# Fitting a nanobody to a four-helix bundle

How does a binder grip exposed leucines surrounded by charged side chains and loops? It must cover the greasy surface while finding partners for the polar groups it buries. That is the problem posed by this site on a four-helix bundle protein from Bacteroidota.

Target sequence: MRDYKKLEVWNMAVDLSVEVYQATSVFPKSELYGITSQIQRAVISIPSNISEGVGRETEKQFSQYLHFAYGFACELETQLIIANRLEHLSDDSFNSITEKLIHLQKKIFNLNKLLNKQS

Starting nanobody: QVQLQESGGGLVQAGGSLRLSCAASGRTSRLSVYGWFRKAPGKEREFVAAIIGIIDSTYYADSVKGRFAFSRDNAKNTVYLQMNSLKPEDTAVYYCVADEAGIDPDDPEQEDAYWGQGTQVTVSS

Structure prediction before any mutation:
Amino acid sequence: MRDYKKLEVWNMAVDLSVEVYQATSVFPKSELYGITSQIQRAVISIPSNISEGVGRETEKQFSQYLHFAYGFACELETQLIIANRLEHLSDDSFNSITEKLIHLQKKIFNLNKLLNKQS
Amino acid sequence: QVQLQESGGGLVQAGGSLRLSCAASGRTSRLSVYGWFRKAPGKEREFVAAIIGIIDSTYYADSVKGRFAFSRDNAKNTVYLQMNSLKPEDTAVYYCVADEAGIDPDDPEQEDAYWGQGTQVTVSS
């Protein structure tokens, strides 16, 4: 049985999700149904798609879900840039979170590239 | 925090076989991908083989498919590369590589990965 909890990109994505929820918890109430909810949805979609991909039957299916996870990671990066420019997200939090997010993007991309190399 | 130690290299005649080992120690529980790269004189490091542990799937460079076999012993935190039907062009320093998340087979640097010191394989004609 495949245990997605042993996959480090999943663990990285889960840890990032917790950090992003903590960072967005101090956003203004005016954003509760705006950028706060969008950021929170995008970030939890990253580990969710990774784990779903591991649960699929084929490497092609796994690869497709890693591609979805990568897409949500790019969406999140855009939203974090916006939140920082709106001054909802401090420069320190933005820099810390985006460094981890870019690292995660690279690892998802590399893992997917290896999957497509055909065994 | 992770150390990789290769062994099993040496001199062999063309058509022969060698088995490389790479033992991982330290914080190995986070490693998701193990691989082998090789560097021949005057060339960049090139991808040889990798395994994605969670799905137990192996991937090979076209130049070694059918001749090399990658395997893993989880209990010993060790990976193996069985190299059969060796050719002089397989002569290189072979490096074990491991990463927490993924390896890019097209990137000779693997900047974030853990690397072993390398083991020399020499195939004489």

Residues are numbered sequentially along each chain, without an antibody numbering scheme. Each candidate makes one swap in the incumbent, the best design so far. All structures and binding effects here are computed predictions, not measurements.

## Alanine 101 to valine

Ala101, in the binder's CDR3 loop, rests against target Lys107. Swapping it for valine is predicted to be neutral. Valine also reaches target Val9 and Leu111, but contacts with Glu8 and Leu114 slip elsewhere, perhaps cancelling the benefit. Alanine stays.

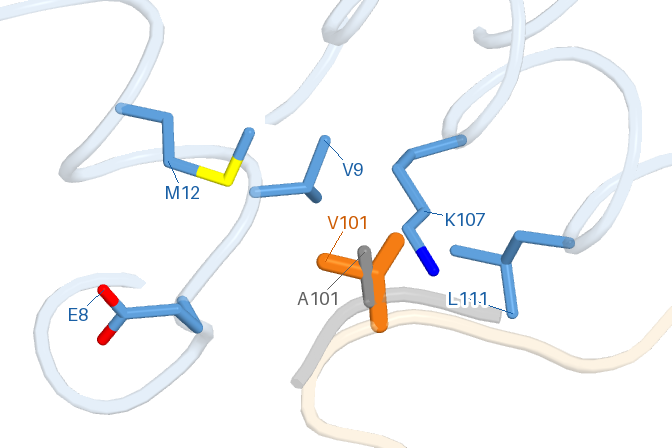
Alanine 101 (gray) to valine (orange), with target Val9, Lys107 and Leu111 in blue. The close-ups each come from a single predicted structure, whose polar contacts are dashed; a bond that most other predictions lack is treated as absent in the text.

## Arginine 30 to glycine

In CDR1, Arg30 forms a salt bridge with target Glu8. With glycine, predicted binding is essentially unchanged, so arginine remains. Glycine hardly reaches Glu8, suggesting that the bridge is worth little, as is common when water competes for charges.

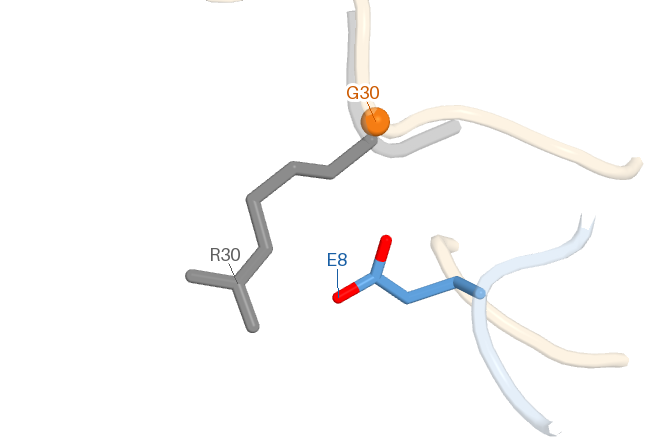
Arginine 30 to glycine, with target Glu8.

## Tyrosine 59 to glutamine

The binder's CDR2 Tyr59 hydrogen-bonds to target Glu59 and lies against Leu114 and Leu115. Glutamine leaves the modelled interaction about as strong. It keeps the bond and leucine contacts and adds a bond to the target's Gln118 backbone, so the ring appears replaceable. The incumbent stands.

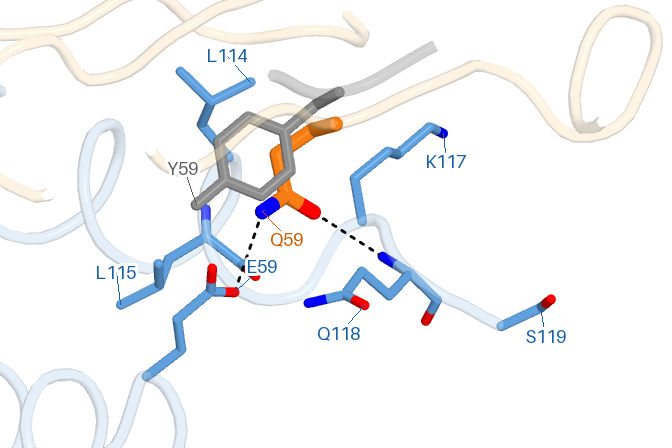
Tyrosine 59 to glutamine, with target Glu59, Leu114, Leu115 and Gln118.

## Glycine 102 to serine

CDR3's Gly102 only grazes target Lys107, Asn110 and Leu111. Serine is predicted to improve binding and is carried forward. It fits against these residues and hydrogen-bonds to the Lys107 backbone, probably filling a small gap beside the helix.

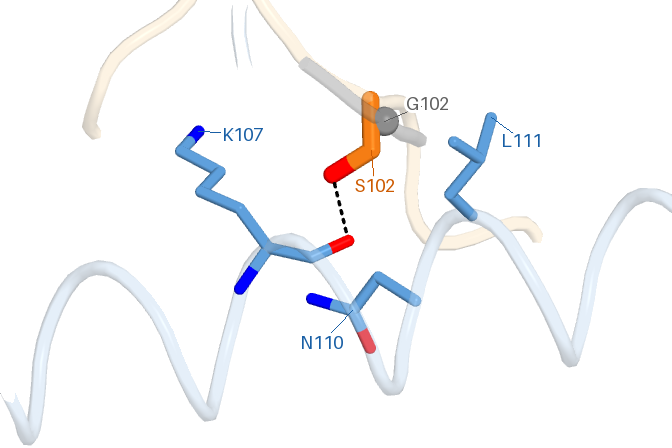
Glycine 102 to serine, with target Lys107, Asn110 and Leu111.

## Alanine 101 to lysine

Binder Ala101 still touches target Lys107. With lysine, the modelled interaction gets weaker, and the swap is dropped. The long chain reaches target Glu8, Val9 and Met12 but forms no salt bridge. Since valine is tolerated, the cost may come from added length or a positive charge beside Lys107.

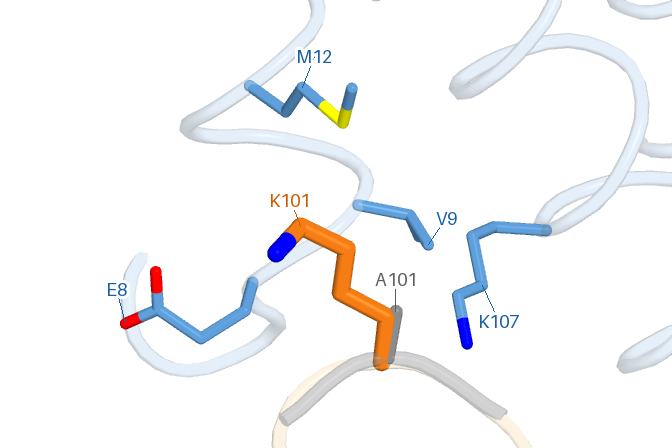
Alanine 101 to lysine, with target Glu8, Val9, Met12 and Lys107.

## Proline 105 to lysine

Pro105 in CDR3 sits against target Lys113 and Lys117. Lysine is predicted to destabilize the complex, so proline stays. The new residue touches Lys113 and Leu114, but both it and binder Phe47 lose contact with Lys117. Lost loop rigidity could explain this, possibly compounded by charge repulsion.

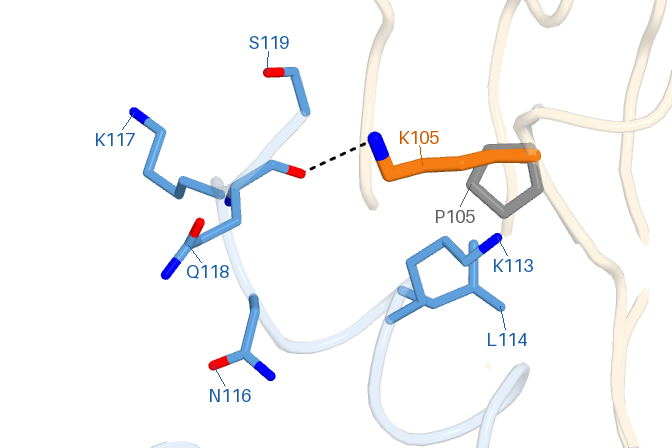
Proline 105 to lysine, with target Lys113, Leu114 and Lys117.

## Tyrosine 59 to arginine

Binder Tyr59 hydrogen-bonds to target Glu59 and now leans on Leu114, Leu115 and Lys117. Arginine brings a predicted gain and joins the incumbent. It forms a salt bridge with Glu59 and bonds to the backbone of Leu114, Leu115 and Lys117. Carbonyls at a helix's C-terminal end welcome positive hydrogen-bond donors, which may be why arginine outdoes uncharged tyrosine and glutamine.

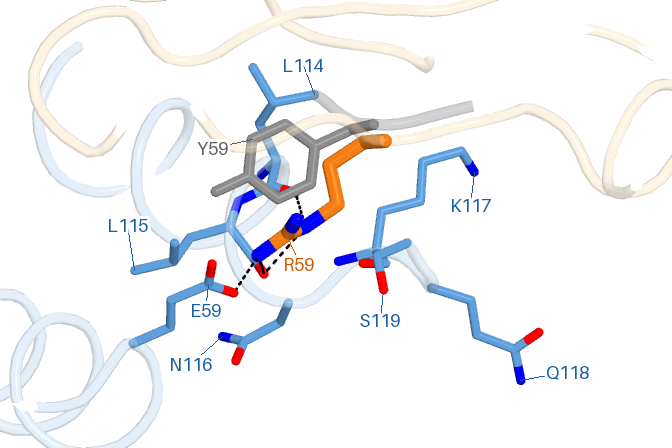
Tyrosine 59 to arginine, with target Glu59, Leu114, Leu115 and Lys117.

## Isoleucine 55 to arginine

CDR2's Ile55 contacts target Arg2, Glu59 and Phe62. The modelled interaction gets stronger with arginine, which is kept. It pairs with Glu59 and hydrogen-bonds to the target backbone at Gly53, Val54, Arg56 and Glu57, while still touching Phe62. This network apparently outweighs the like charge of nearby Arg2.

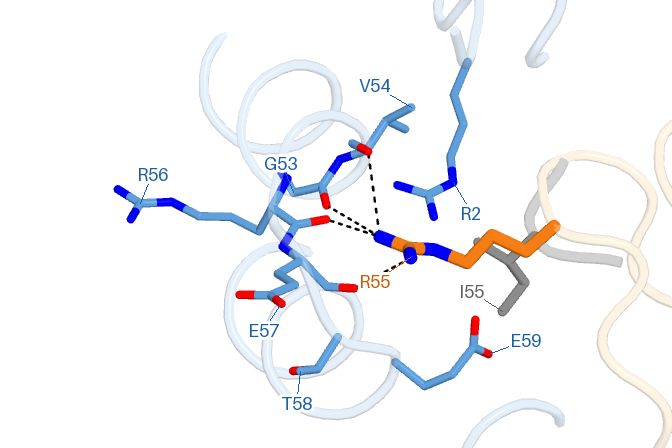
Isoleucine 55 to arginine, with target Arg2, Gly53, Val54, Arg56, Glu57 and Glu59.

## Isoleucine 103 to phenylalanine

In the incumbent, CDR3's Ile103 lies against target Leu114. Phenylalanine is predicted to be beneficial and is adopted. It touches the same leucine, so its own contacts do not explain the gain. The ring may cover Leu114 better or help seat binder Ser102, which gains a bond to the target's Leu111 backbone.

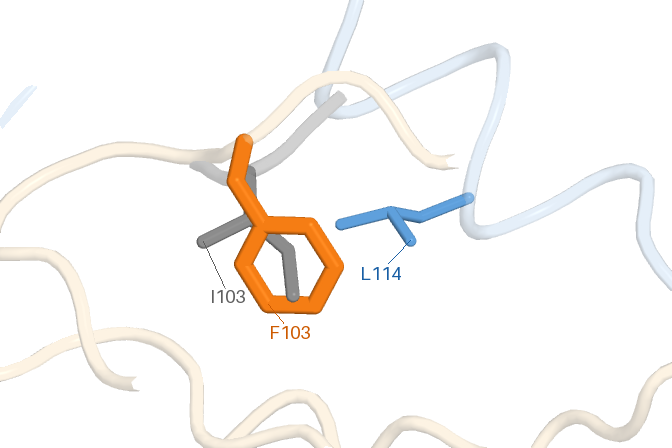
Isoleucine 103 to phenylalanine, with target Leu114.

## Arginine 30 to histidine

Binder Arg30 retains its salt bridge to target Glu8. Histidine makes no appreciable difference to predicted binding and is not adopted. It finds no lasting contact with the target, which, like the glycine candidate, suggests a dispensable bridge.

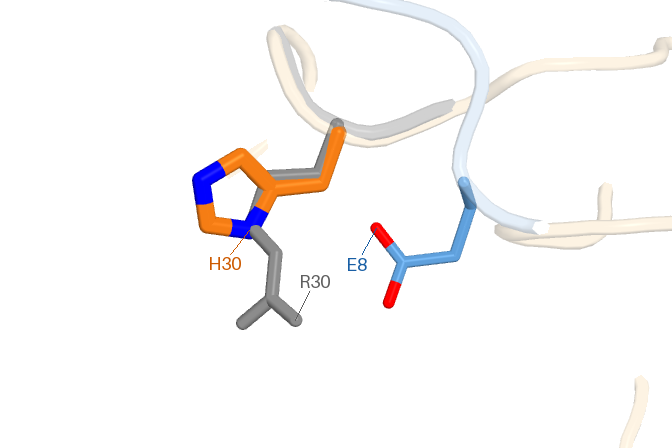
Arginine 30 to histidine, with target Glu8.

## Proline 105 to leucine

Binder Pro105 now meets target Lys113, Leu114 and Lys117. Leucine is predicted to impair binding, and the incumbent holds. It touches the same residues, yet binder Phe47 and Ile52 lose leucine contacts and Arg55 loses its salt bridge. Because charged and hydrophobic replacements both fare worse, proline's compact, rigid ring is probably what matters.

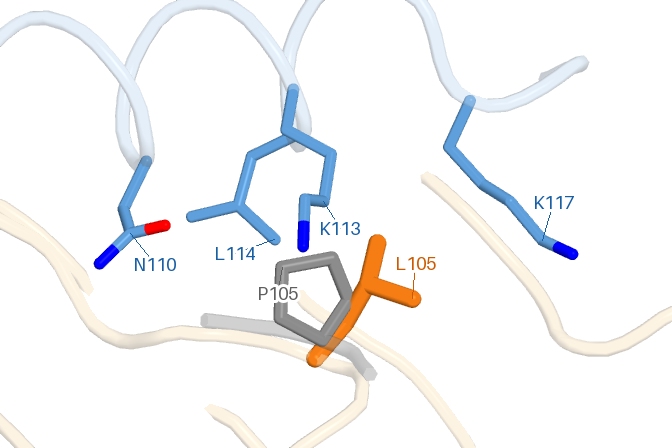
Proline 105 to leucine, with target Lys113, Leu114 and Lys117.

## Serine 102 to tryptophan

Binder Ser102 bonds to the backbone of target Lys107 and Leu111 and nestles against Asn110. Tryptophan causes a large predicted loss and is discarded. Its rings reach target Leu7 and Val9, and its backbone bonds to Asn110, but serine's bonds disappear and CDR1 and CDR2 lose contacts. The bulk probably pushes the binder out of position.

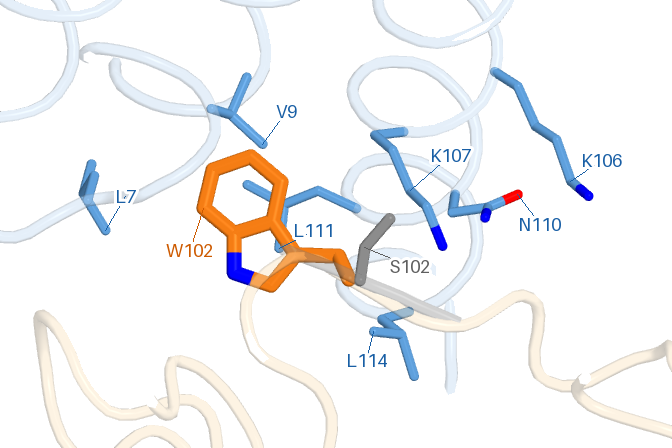
Serine 102 to tryptophan, with target Leu7, Val9, Lys107, Asn110 and Leu111.

## Valine 33 to leucine

Val33 in CDR1 just brushes target Leu111 and Leu114. The swap is predicted to be deleterious, so valine remains. Leucine makes contact with Leu114, but binder Ile52 and Ser102 lose contacts with Leu111, and Ser32 loses its bond to the target's Glu8 backbone. The larger side chain may crowd its neighbours.

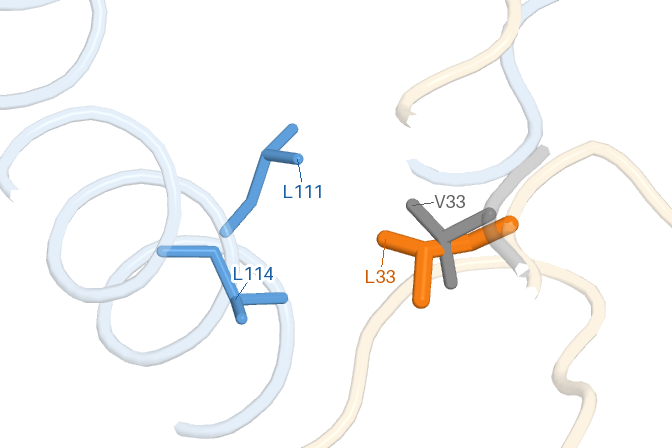
Valine 33 to leucine, with target Leu111 and Leu114.

## Serine 102 to tyrosine

Binder Ser102 still hydrogen-bonds to the target helix at Lys107 and Leu111. Tyrosine weakens the modelled interaction, though less than tryptophan, and serine is retained. The ring contacts target Val9, Asn110, Leu111 and Leu114, but serine's bonds to the helix backbone vanish, as does binder Arg55's salt bridge. A hydroxyl seems useful here only on a short side chain.

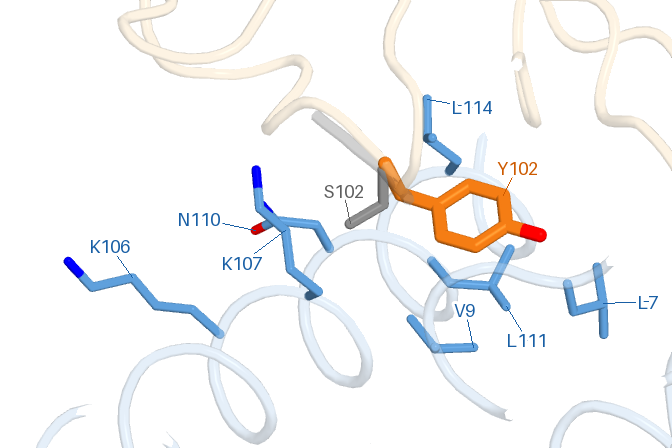
Serine 102 to tyrosine, with target Val9, Lys107, Asn110, Leu111 and Leu114.

## Aspartate 106 to glutamate

CDR3's Asp106 forms salt bridges with target Lys113 and Lys117. Glutamate is predicted to be neutral, leaving aspartate in place. It keeps the Lys113 bridge and packs against that residue, which may offset losing Lys117.

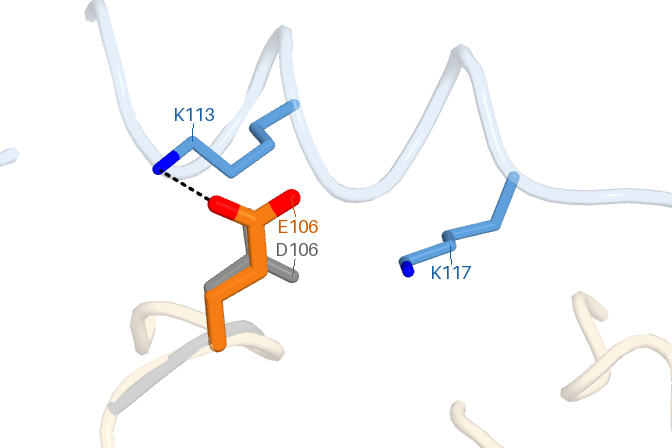
Aspartate 106 to glutamate, with target Lys113 and Lys117.

## What this target favors

The best design carries glycine 102 to serine, tyrosine 59 to arginine, isoleucine 55 to arginine and isoleucine 103 to phenylalanine. It is predicted to bind far better than the start, with a confidently modelled interface.

Final nanobody: QVQLQESGGGLVQAGGSLRLSCAASGRTSRLSVYGWFRKAPGKEREFVAAIIGIRDSTRYADSVKGRFAFSRDNAKNTVYLQMNSLKPEDTAVYYCVADEASFDPDDPEQEDAYWGQGTQVTVSS

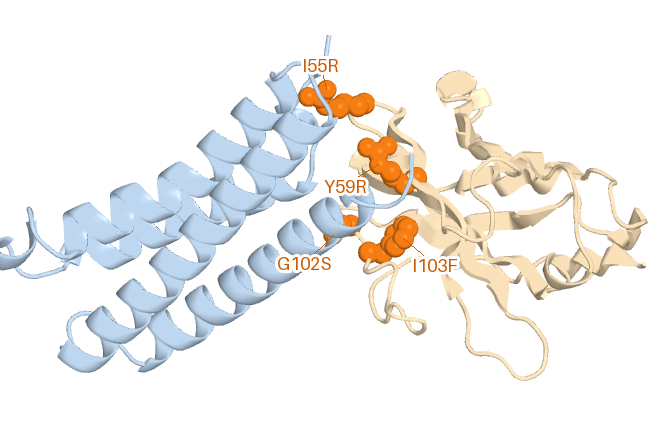
The final complex, with the target pale blue, the binder pale orange and changed side chains as orange spheres.

The predictions favor hydrophobic cover for target Leu111, Leu114 and Leu115, supplied by binder Phe47, Ile52 and Phe103. They favor arginine at binder positions 55 and 59, where it can both engage target Glu59 and donate hydrogen bonds to the backbone. In CDR3, they favor a small hydroxyl at 102 and proline at 105. Acidic binder residues at 99, 104, 106 and 112 meet the target's lysines, although only 106 is probed, and it accepts either acid. Binder position 30 appears permissive.

The predictions disfavor large aromatics at binder position 102, lysine at 101, leucine at 33, and lysine or leucine at 105. On this surface, added bulk often makes new contacts while disturbing existing ones.